Substitutions in a nanobody directed at a Pedobacter DUF4259 domain-containing protein

Target, the DUF4259 domain-containing protein: MGAWGIKNFENDTAVDWLNDFQPEGNTAEIEEILDQVLAEKDFIDDEESFITLAFLELLAVKLNLTQTTMETNIAFPITRALIEKTIKATHKILFFENHSELRELWEESEEYTPWQDYQSFLIKILTDYLITAGPGKNMDEPLSPVDKNSAWLPPDWNKN

Starting nanobody: QVQLQESGGGLVQPGGSLRLSCAASGSISSKRRMGWYRQTPGNQRELVATIYRRGNLKYADSLKGRFTISRENAENTVYLQMNSLKPEDTAIYYCKYTEPSPPTGSTDYWGQGTQVTVSS

The predicted pose of the binder on its target:
């Protein structure tokens, strides 16, 4: 396996992508990648998969739902539509049979189950956040990060 | 290190067929994917077809049905069968070899390209 860990910035593809990611308030570039994953009828390359999973984690980090050691001083609007699109693309990478090169590579590793569990954890904390953000909000309305001093905080992956 | 040798390009009339081949040599990964891209002047290289380690195939939507990628694993060789060729298929065709998910990210190797010209 080419990654050095199961988290989504523990590989060079994701780190390189983040270093080059300059949205300038515009998420069109990452959405194009997500759309390519969603539209793929045959087989998803590992590169788009690494980037999709990296963005899943980045969304969780920017919303204060989890932590990373990466520098994430990147500003862009986070909407329900963007989160849901990212989760749908992630689900395709993780769970569609015989459809993802990255999943195929992980399946050969002893870390496959921990890798899937970590991605499912990220999906869960983002989904729970969307429930908390309240029903009836516009799909394109920018969302606010969780207050770090809030009594509501999601579980921490690193704690047993 | 991987080296790629392409062959099979040339001049063909509309409606004709060509078969491109690409042989990989050197430090060949058992996890590799291989494929074909094409490029016209002033444009980026675009996907034509990819064959993955376990035999899954991907094609550009517009080319599906006319072009077929296949592989001879004993020779580390991929082929592109191009049928019903049209003038808009005129391009330089590049073989691509990718080792997915190595420790330093995906590593791509490109052939030198072979010209395909479809001229009436």
């Amino acid at each position: 396996m080419g990654a050095w860990g199961i988290k989504n910035f523990e590989n060079d593809t994701a780190v390189d992508w983040l270093n080059d990611f300059q949205p300038e308030g515009n998420t069109a570039e990452i959405e194009e990648i997500l759309d390519q994953v969603l539209a793929e009828k045959d087989f998803i390359d590992d590169e788009e998969s690494f980037i999709t999973l990296a963005f899943l984690e980045l969304l969780a980090v920017k919303l204060n739902l989890t932590q990373t050691t990466m520098e994430t001083n990147i500003a862009f609007p986070i909407t329900r539509a963007l989160i849901e699109k990212t989760i749908k693309a992630t689900h395709k990478i993780l769970f569609f049979e015989n459809h993802s090169e990255l999943r195929e590579l992980w399946e050969e590793s002893e870390e496959y189950t921990p890798w899937q569990d970590y991605q499912s954890f990220l999906i869960k904390i983002l989904t729970d956040y969307l429930i908390t953000a309240g029903p009836g909000k516009n799909m394109d309305e920018p969302l606010s990060p969780v207050d770090k001093n809030s009594a509501w905080l999601p579980p921490d992956w690193n704690k047993n | 290190q991987v080296q790629l040798q392409e062959s099979g390009g040339g001049l063909v009339q509309p409606g004709g067929s060509l078969r491109l081949s690409c042989a990989a040599s050197g430090s060949i990964s058992s996890k590799r994917r291989m494929g074909w891209y094409r490029q016209t002047p002033g444009n980026q290289r675009e996907l034509v077809a990819t064959i993955y380690r376990r035999g899954n195939l991907k094609y550009a939507d517009s080319l599906k049905g006319r072009f077929t990628i296949s592989r001879e694993n004993a020779e580390n060789t991929v082929y592109l069968q191009m049928n019903s060729l049209k003038p808009e298929d005129t391009a330089i065709y590049y073989c691509k070899y990718t080792e997915p998910s190595p420790p330093t990210g995906s590593t791509d190797y490109w052939g030198q390209g072979t010209q395909v010209t479809v001229s009436s």

Residues are numbered sequentially along each chain, not by an antibody scheme. The site is strongly acidic, with target Glu40, Asp42, Asp45 and Asp46 in one stretch and Glu101, Glu104, Glu107 and Glu108 along a helix. Target Phe43, Phe50 and Leu105 supply nonpolar surface. The starting binder meets the acids with Arg33 in CDR1, Tyr52, Arg53, Arg54 and Lys58 in CDR2, and framework Lys64, while CDR3 lies near target Asp46, Leu105 and the N-terminus.

All structures, and the effect of every substitution, are inferred from computed models rather than measured.

(1) P103G replaces a CDR3 proline that only grazes target Asp12. Carrying P103G, the modelled complex appears less stable than that of the starting sequence, which remains the working design. Gly103 forms a backbone hydrogen bond with target Asp12, and binder Pro102 gains packing against target Met1 and backbone bonds to Gly2 and Ala3. These added contacts do not explain the loss.

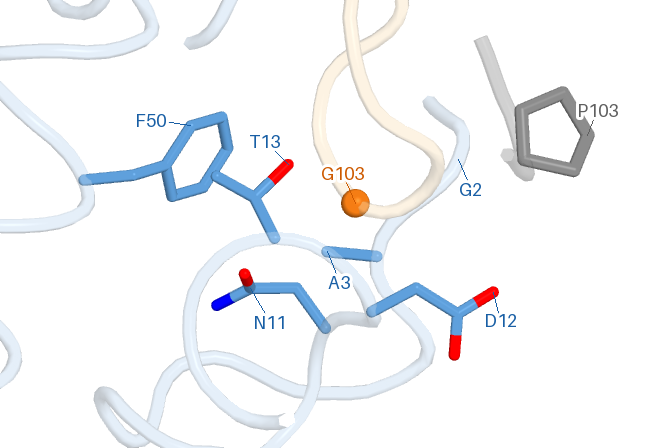
P103G near target Gly2, Ala3 and Asp12, with the old binder overlaid on the new pose (old side chain gray, new residue orange, target residues blue). Only one of the repeated predictions is pictured each time, with dashes for its possible hydrogen bonds; only those that persist from model to model count as bonds in the text.

(2) S106H changes a CDR3 serine that hydrogen-bonds to target Asp46. This mutant's predicted binding is on par with that of the working design, and serine stays. His106 bonds to the same aspartate, which suggests that either polar side chain can fill the role.

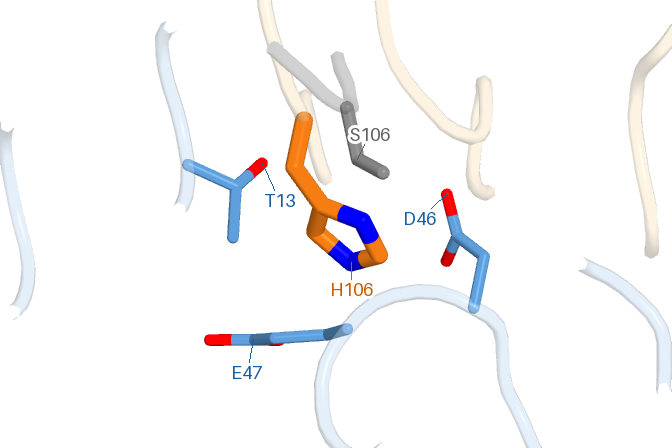
S106H with target Thr13, Asp46 and Glu47.

(3) P102L replaces a CDR3 proline in marginal contact with target Gly2. Per the model, binding moves upward, and P102L enters the working design. Binder Leu102 rests against target Leu105 and Trp106. Leucine extends farther than the proline ring and probably covers a hydrophobic patch that proline leaves exposed.

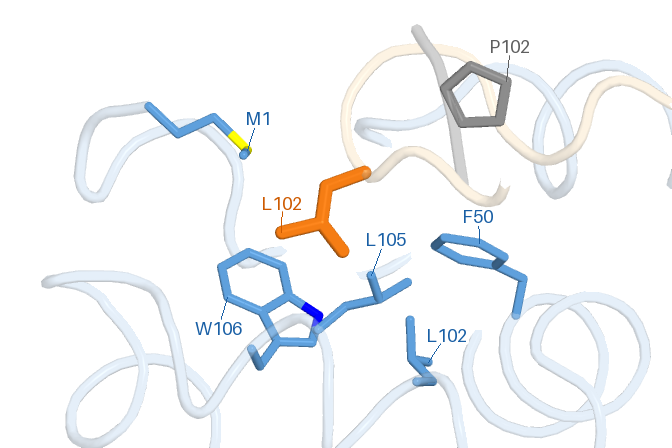
P102L with target Phe50, Leu105 and Trp106, the old binder overlaid on the new pose.

(4) K31Y alters a CDR1 lysine that lies against target Leu105. According to the model, it probably leaves recognition of the target intact, and it is not adopted. Tyr31 keeps the Leu105 contact and adds a hydrogen bond to target Glu108. That bond may merely offset the loss of a positive charge near an acidic surface.

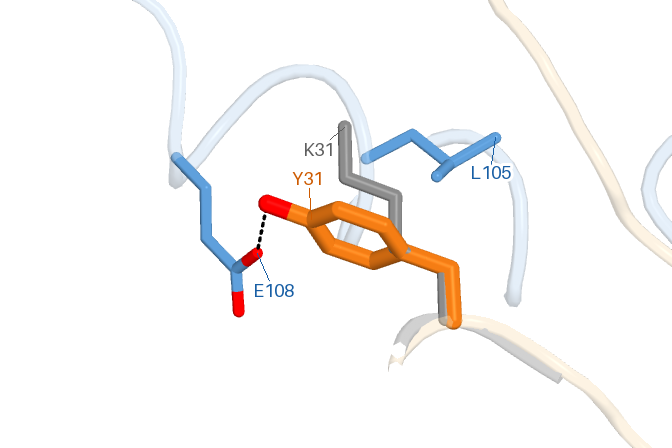
K31Y with target Leu105 and Glu108.

(5) R33K changes the CDR1 arginine that forms salt bridges with target Asp45, Asp46 and Glu101. Introduced into the working design, it produces a predicted loss in binding, so arginine stays. Lys33 pairs with Asp45 and Glu101 but not Asp46. Binder Ser106 also loses its bond to Asp46, and binder Lys58 and Pro100 lose packing against target Phe43 and Glu101, respectively. Arginine's broad guanidinium group likely spans three carboxylates in a way that a single amine cannot.

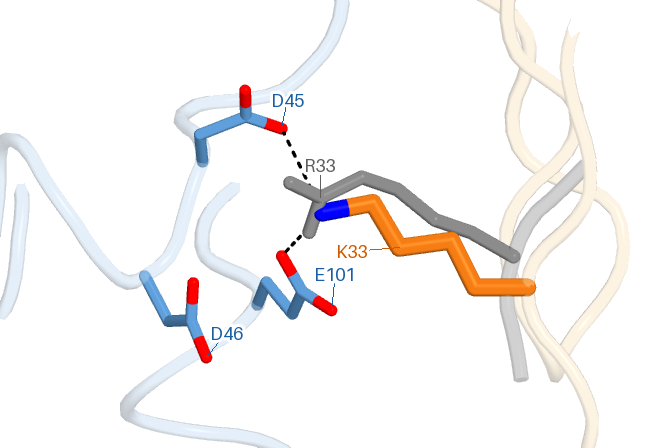
R33K with target Asp45, Asp46 and Glu101.

(6) P103G is now made next to binder Leu102, where the proline lightly brushes target Asn11 and Asp12. With this substitution the modelled complex appears more stable than that of the working design, and P103G is carried forward. Gly103 again bonds to the backbone of target Asp12, and binder Leu102 gains contact with target Ala3. Only P102L separates this mutant from the first, so the value of glycine depends on its neighbour. Its flexibility may help the leucine settle against the target.

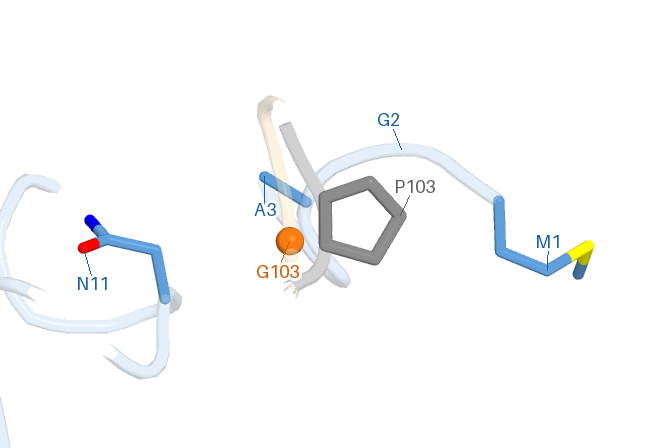
P103G with target Met1, Gly2, Ala3 and Asn11.

(7) K31Y is repeated in the current background, where the lysine makes only faint contact with target Leu105 and Glu108. The mutant's computed binding matches that of the working design, and lysine is retained. Tyr31 again hydrogen-bonds to target Glu108, apparently with no net benefit.

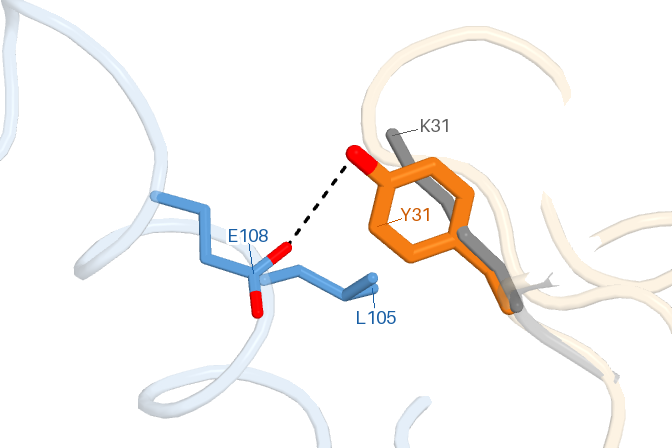
K31Y beside target Leu105 and Glu108.

(8) S101V replaces a CDR3 serine that now only skims target Asp46, Phe50 and Leu105. Per the model, binding moves neither up nor down, and the working design is unchanged. Val101 is just as loosely associated with Asp46 and Phe50, so neither side chain seems to contribute much in this background.

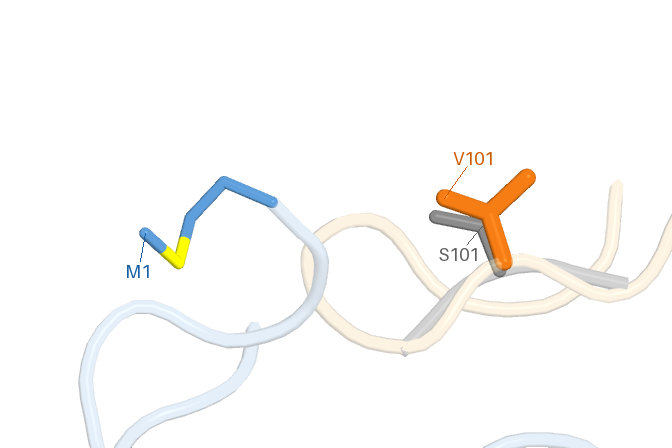
S101V with target Met1.

(9) P100I changes a CDR3 proline seated against target Glu101 and Leu105. The model indicates that it probably enhances recognition of the target, and it joins the working design. Ile100 touches the same two residues, so the contacts alone do not account for the gain. The branched side chain may fit that surface more closely, or removing proline may relax the loop.

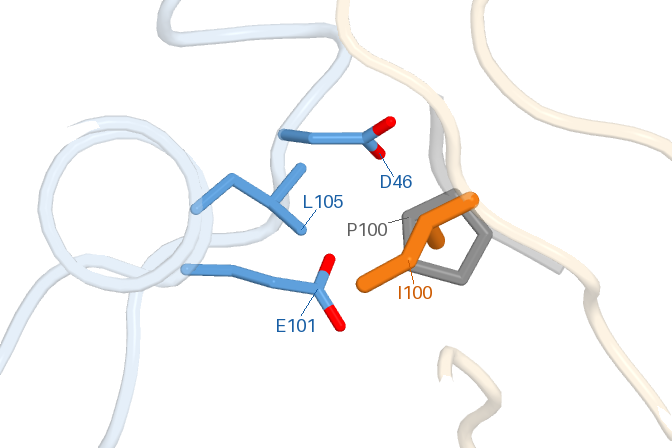
P100I with target Asp46, Glu101 and Leu105.

(10) L102F replaces the CDR3 leucine that contacts target Gly2, Ala3, Leu105 and Trp106. In the working design it produces a large loss in predicted binding and is discarded. Phe102 finds no consistent contact with the target. The salt bridge from binder Arg53 to target Glu104 disappears, as does a backbone bond from binder Gly103 to target Gly2. The rigid ring probably cannot fit the space that leucine occupies.

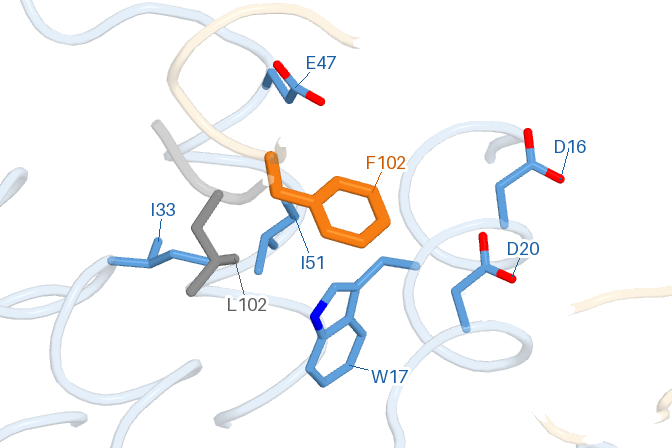
L102F with target Trp17, Asp20, Ile33 and Ile51, the old binder overlaid on the new pose.

(11) Y52F removes the hydroxyl from a CDR2 tyrosine that lies against target Phe43, Asp45 and Glu101 and hydrogen-bonds to Asp45. Carrying Y52F, the predicted complex appears less stable than that of the working design, so tyrosine stays. Phe52 preserves the packing but not the hydrogen bond. Binder Arg54 also loses its salt bridge to target Glu107, while binder Ser101 gains a bond to the backbone of target Met1. The missing bond to Asp45 is the most direct explanation.

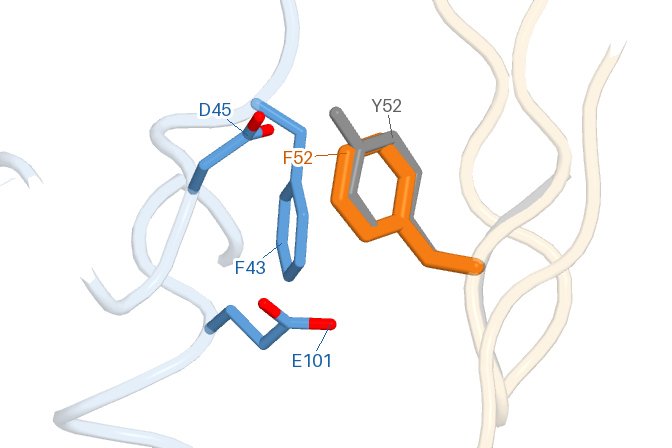
Y52F with target Phe43, Asp45 and Glu101.

(12) R33I puts a branched, nonpolar residue in place of the CDR1 arginine paired with target Asp45, Asp46 and Glu101. This mutant's predicted binding is far weaker than that of the working design, and it is not kept. Ile33 touches only Glu101 and forms no salt bridges. Binder Arg53 trades target Glu104 for Glu101, and binder Leu102 and Gly103 lose contacts with target Ala3 and Gly2, respectively. Together with R33K, this suggests that the acidic cluster needs a positive charge, best supplied by arginine.

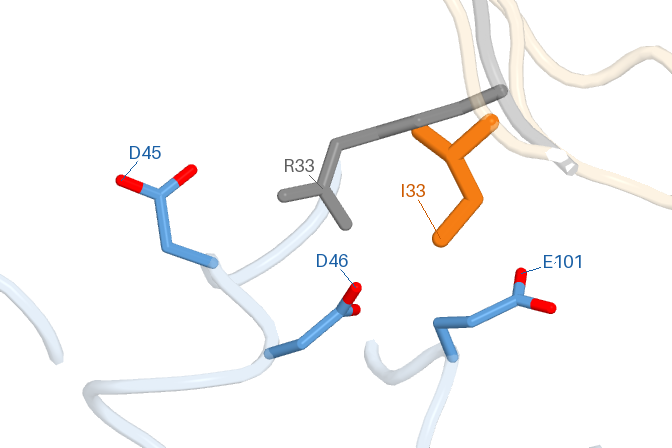
R33I with target Asp45, Asp46 and Glu101.

(13) R54K changes a CDR2 arginine that forms salt bridges with target Glu104, Glu107 and Glu108. Modelled binding shows no clear movement either way, and arginine is retained. Lys54 still lies against Glu104 but pairs only with Glu108. Binder Leu102 and Gly103 lose their contacts with the target N-terminus, while binder Lys31 gains one with target Leu105. A positive charge may suffice here, whatever its exact pairing.

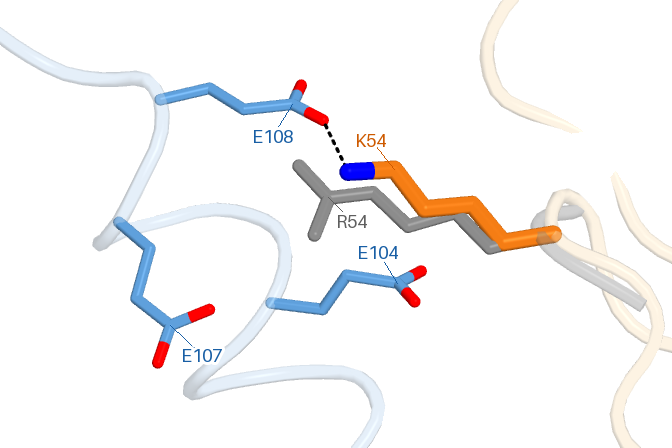
R54K with target Glu104, Glu107 and Glu108.

(14) L102W substitutes tryptophan for the CDR3 leucine lodged among target Gly2, Ala3, Leu105 and Trp106. Per the model, it probably impairs recognition of the target, and leucine stays. The nanobody adopts a different pose, with Trp102 against target Trp17, Asp20, Ile33 and Ile51. As with phenylalanine, the ring system is likely too bulky for the original patch.

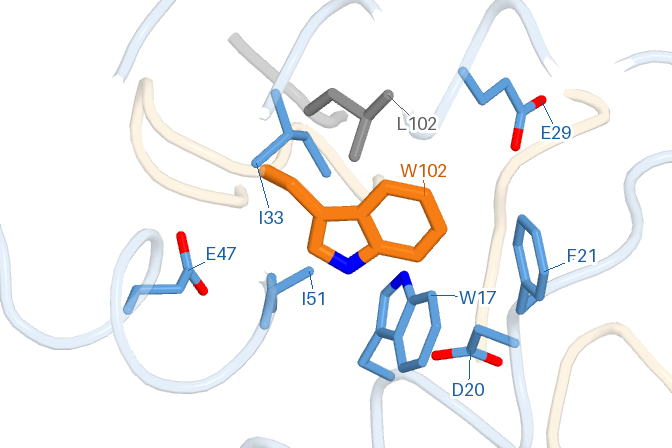
L102W with target Trp17, Asp20, Ile33 and Ile51, the old binder overlaid on the new pose.

(15) L102E places glutamate at the same position, where leucine joins the target N-terminus to target Leu105 and Trp106. Introduced into the working design, it produces a large predicted loss in binding and is discarded. The pose again changes, leaving binder Glu102 near the like charge of target Glu32. A carboxylate probably both forfeits the hydrophobic packing and is repelled by this acidic target.

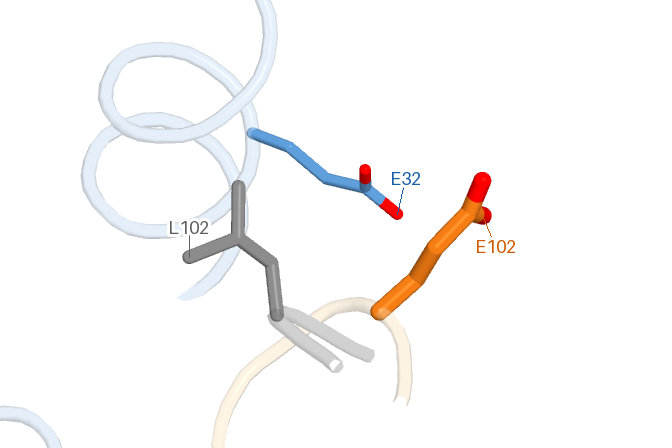
L102E with target Glu32, the old binder overlaid on the new pose.

The best design overall carries P100I, P102L and P103G. Its predicted binding is far better than that of the starting nanobody, although confidence in the modelled interface is moderate.

Final nanobody: QVQLQESGGGLVQPGGSLRLSCAASGSISSKRRMGWYRQTPGNQRELVATIYRRGNLKYADSLKGRFTISRENAENTVYLQMNSLKPEDTAIYYCKYTEISLGTGSTDYWGQGTQVTVSS

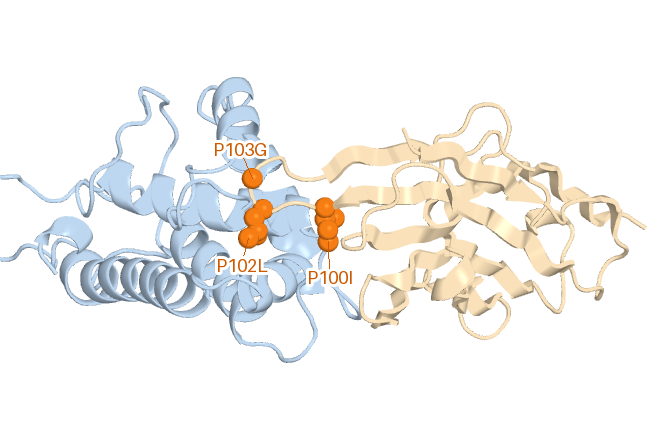
The final complex, with the target pale blue, the binder pale orange and the side chains that differ from the start as orange spheres.

The predictions favor a binder that meets this target's acids with positive charges and hydrogen-bond donors. Binder position 33 prefers arginine for target Asp45, Asp46 and Glu101, and position 52 prefers tyrosine, whose hydroxyl reaches Asp45. Position 54 accepts arginine or lysine. Binder Arg53, Lys58 and Lys64 add salt bridges but are untested, and the substitutions tried at 31, 101 and 106 make little difference.

In CDR3, the predictions favor isoleucine at 100 against target Glu101 and Leu105, leucine at 102 against target Leu105 and Trp106, and glycine at 103 once that leucine is present. They disfavor phenylalanine, tryptophan or glutamate at binder position 102, removal of the Tyr52 hydroxyl, and replacement of Arg33, even by lysine.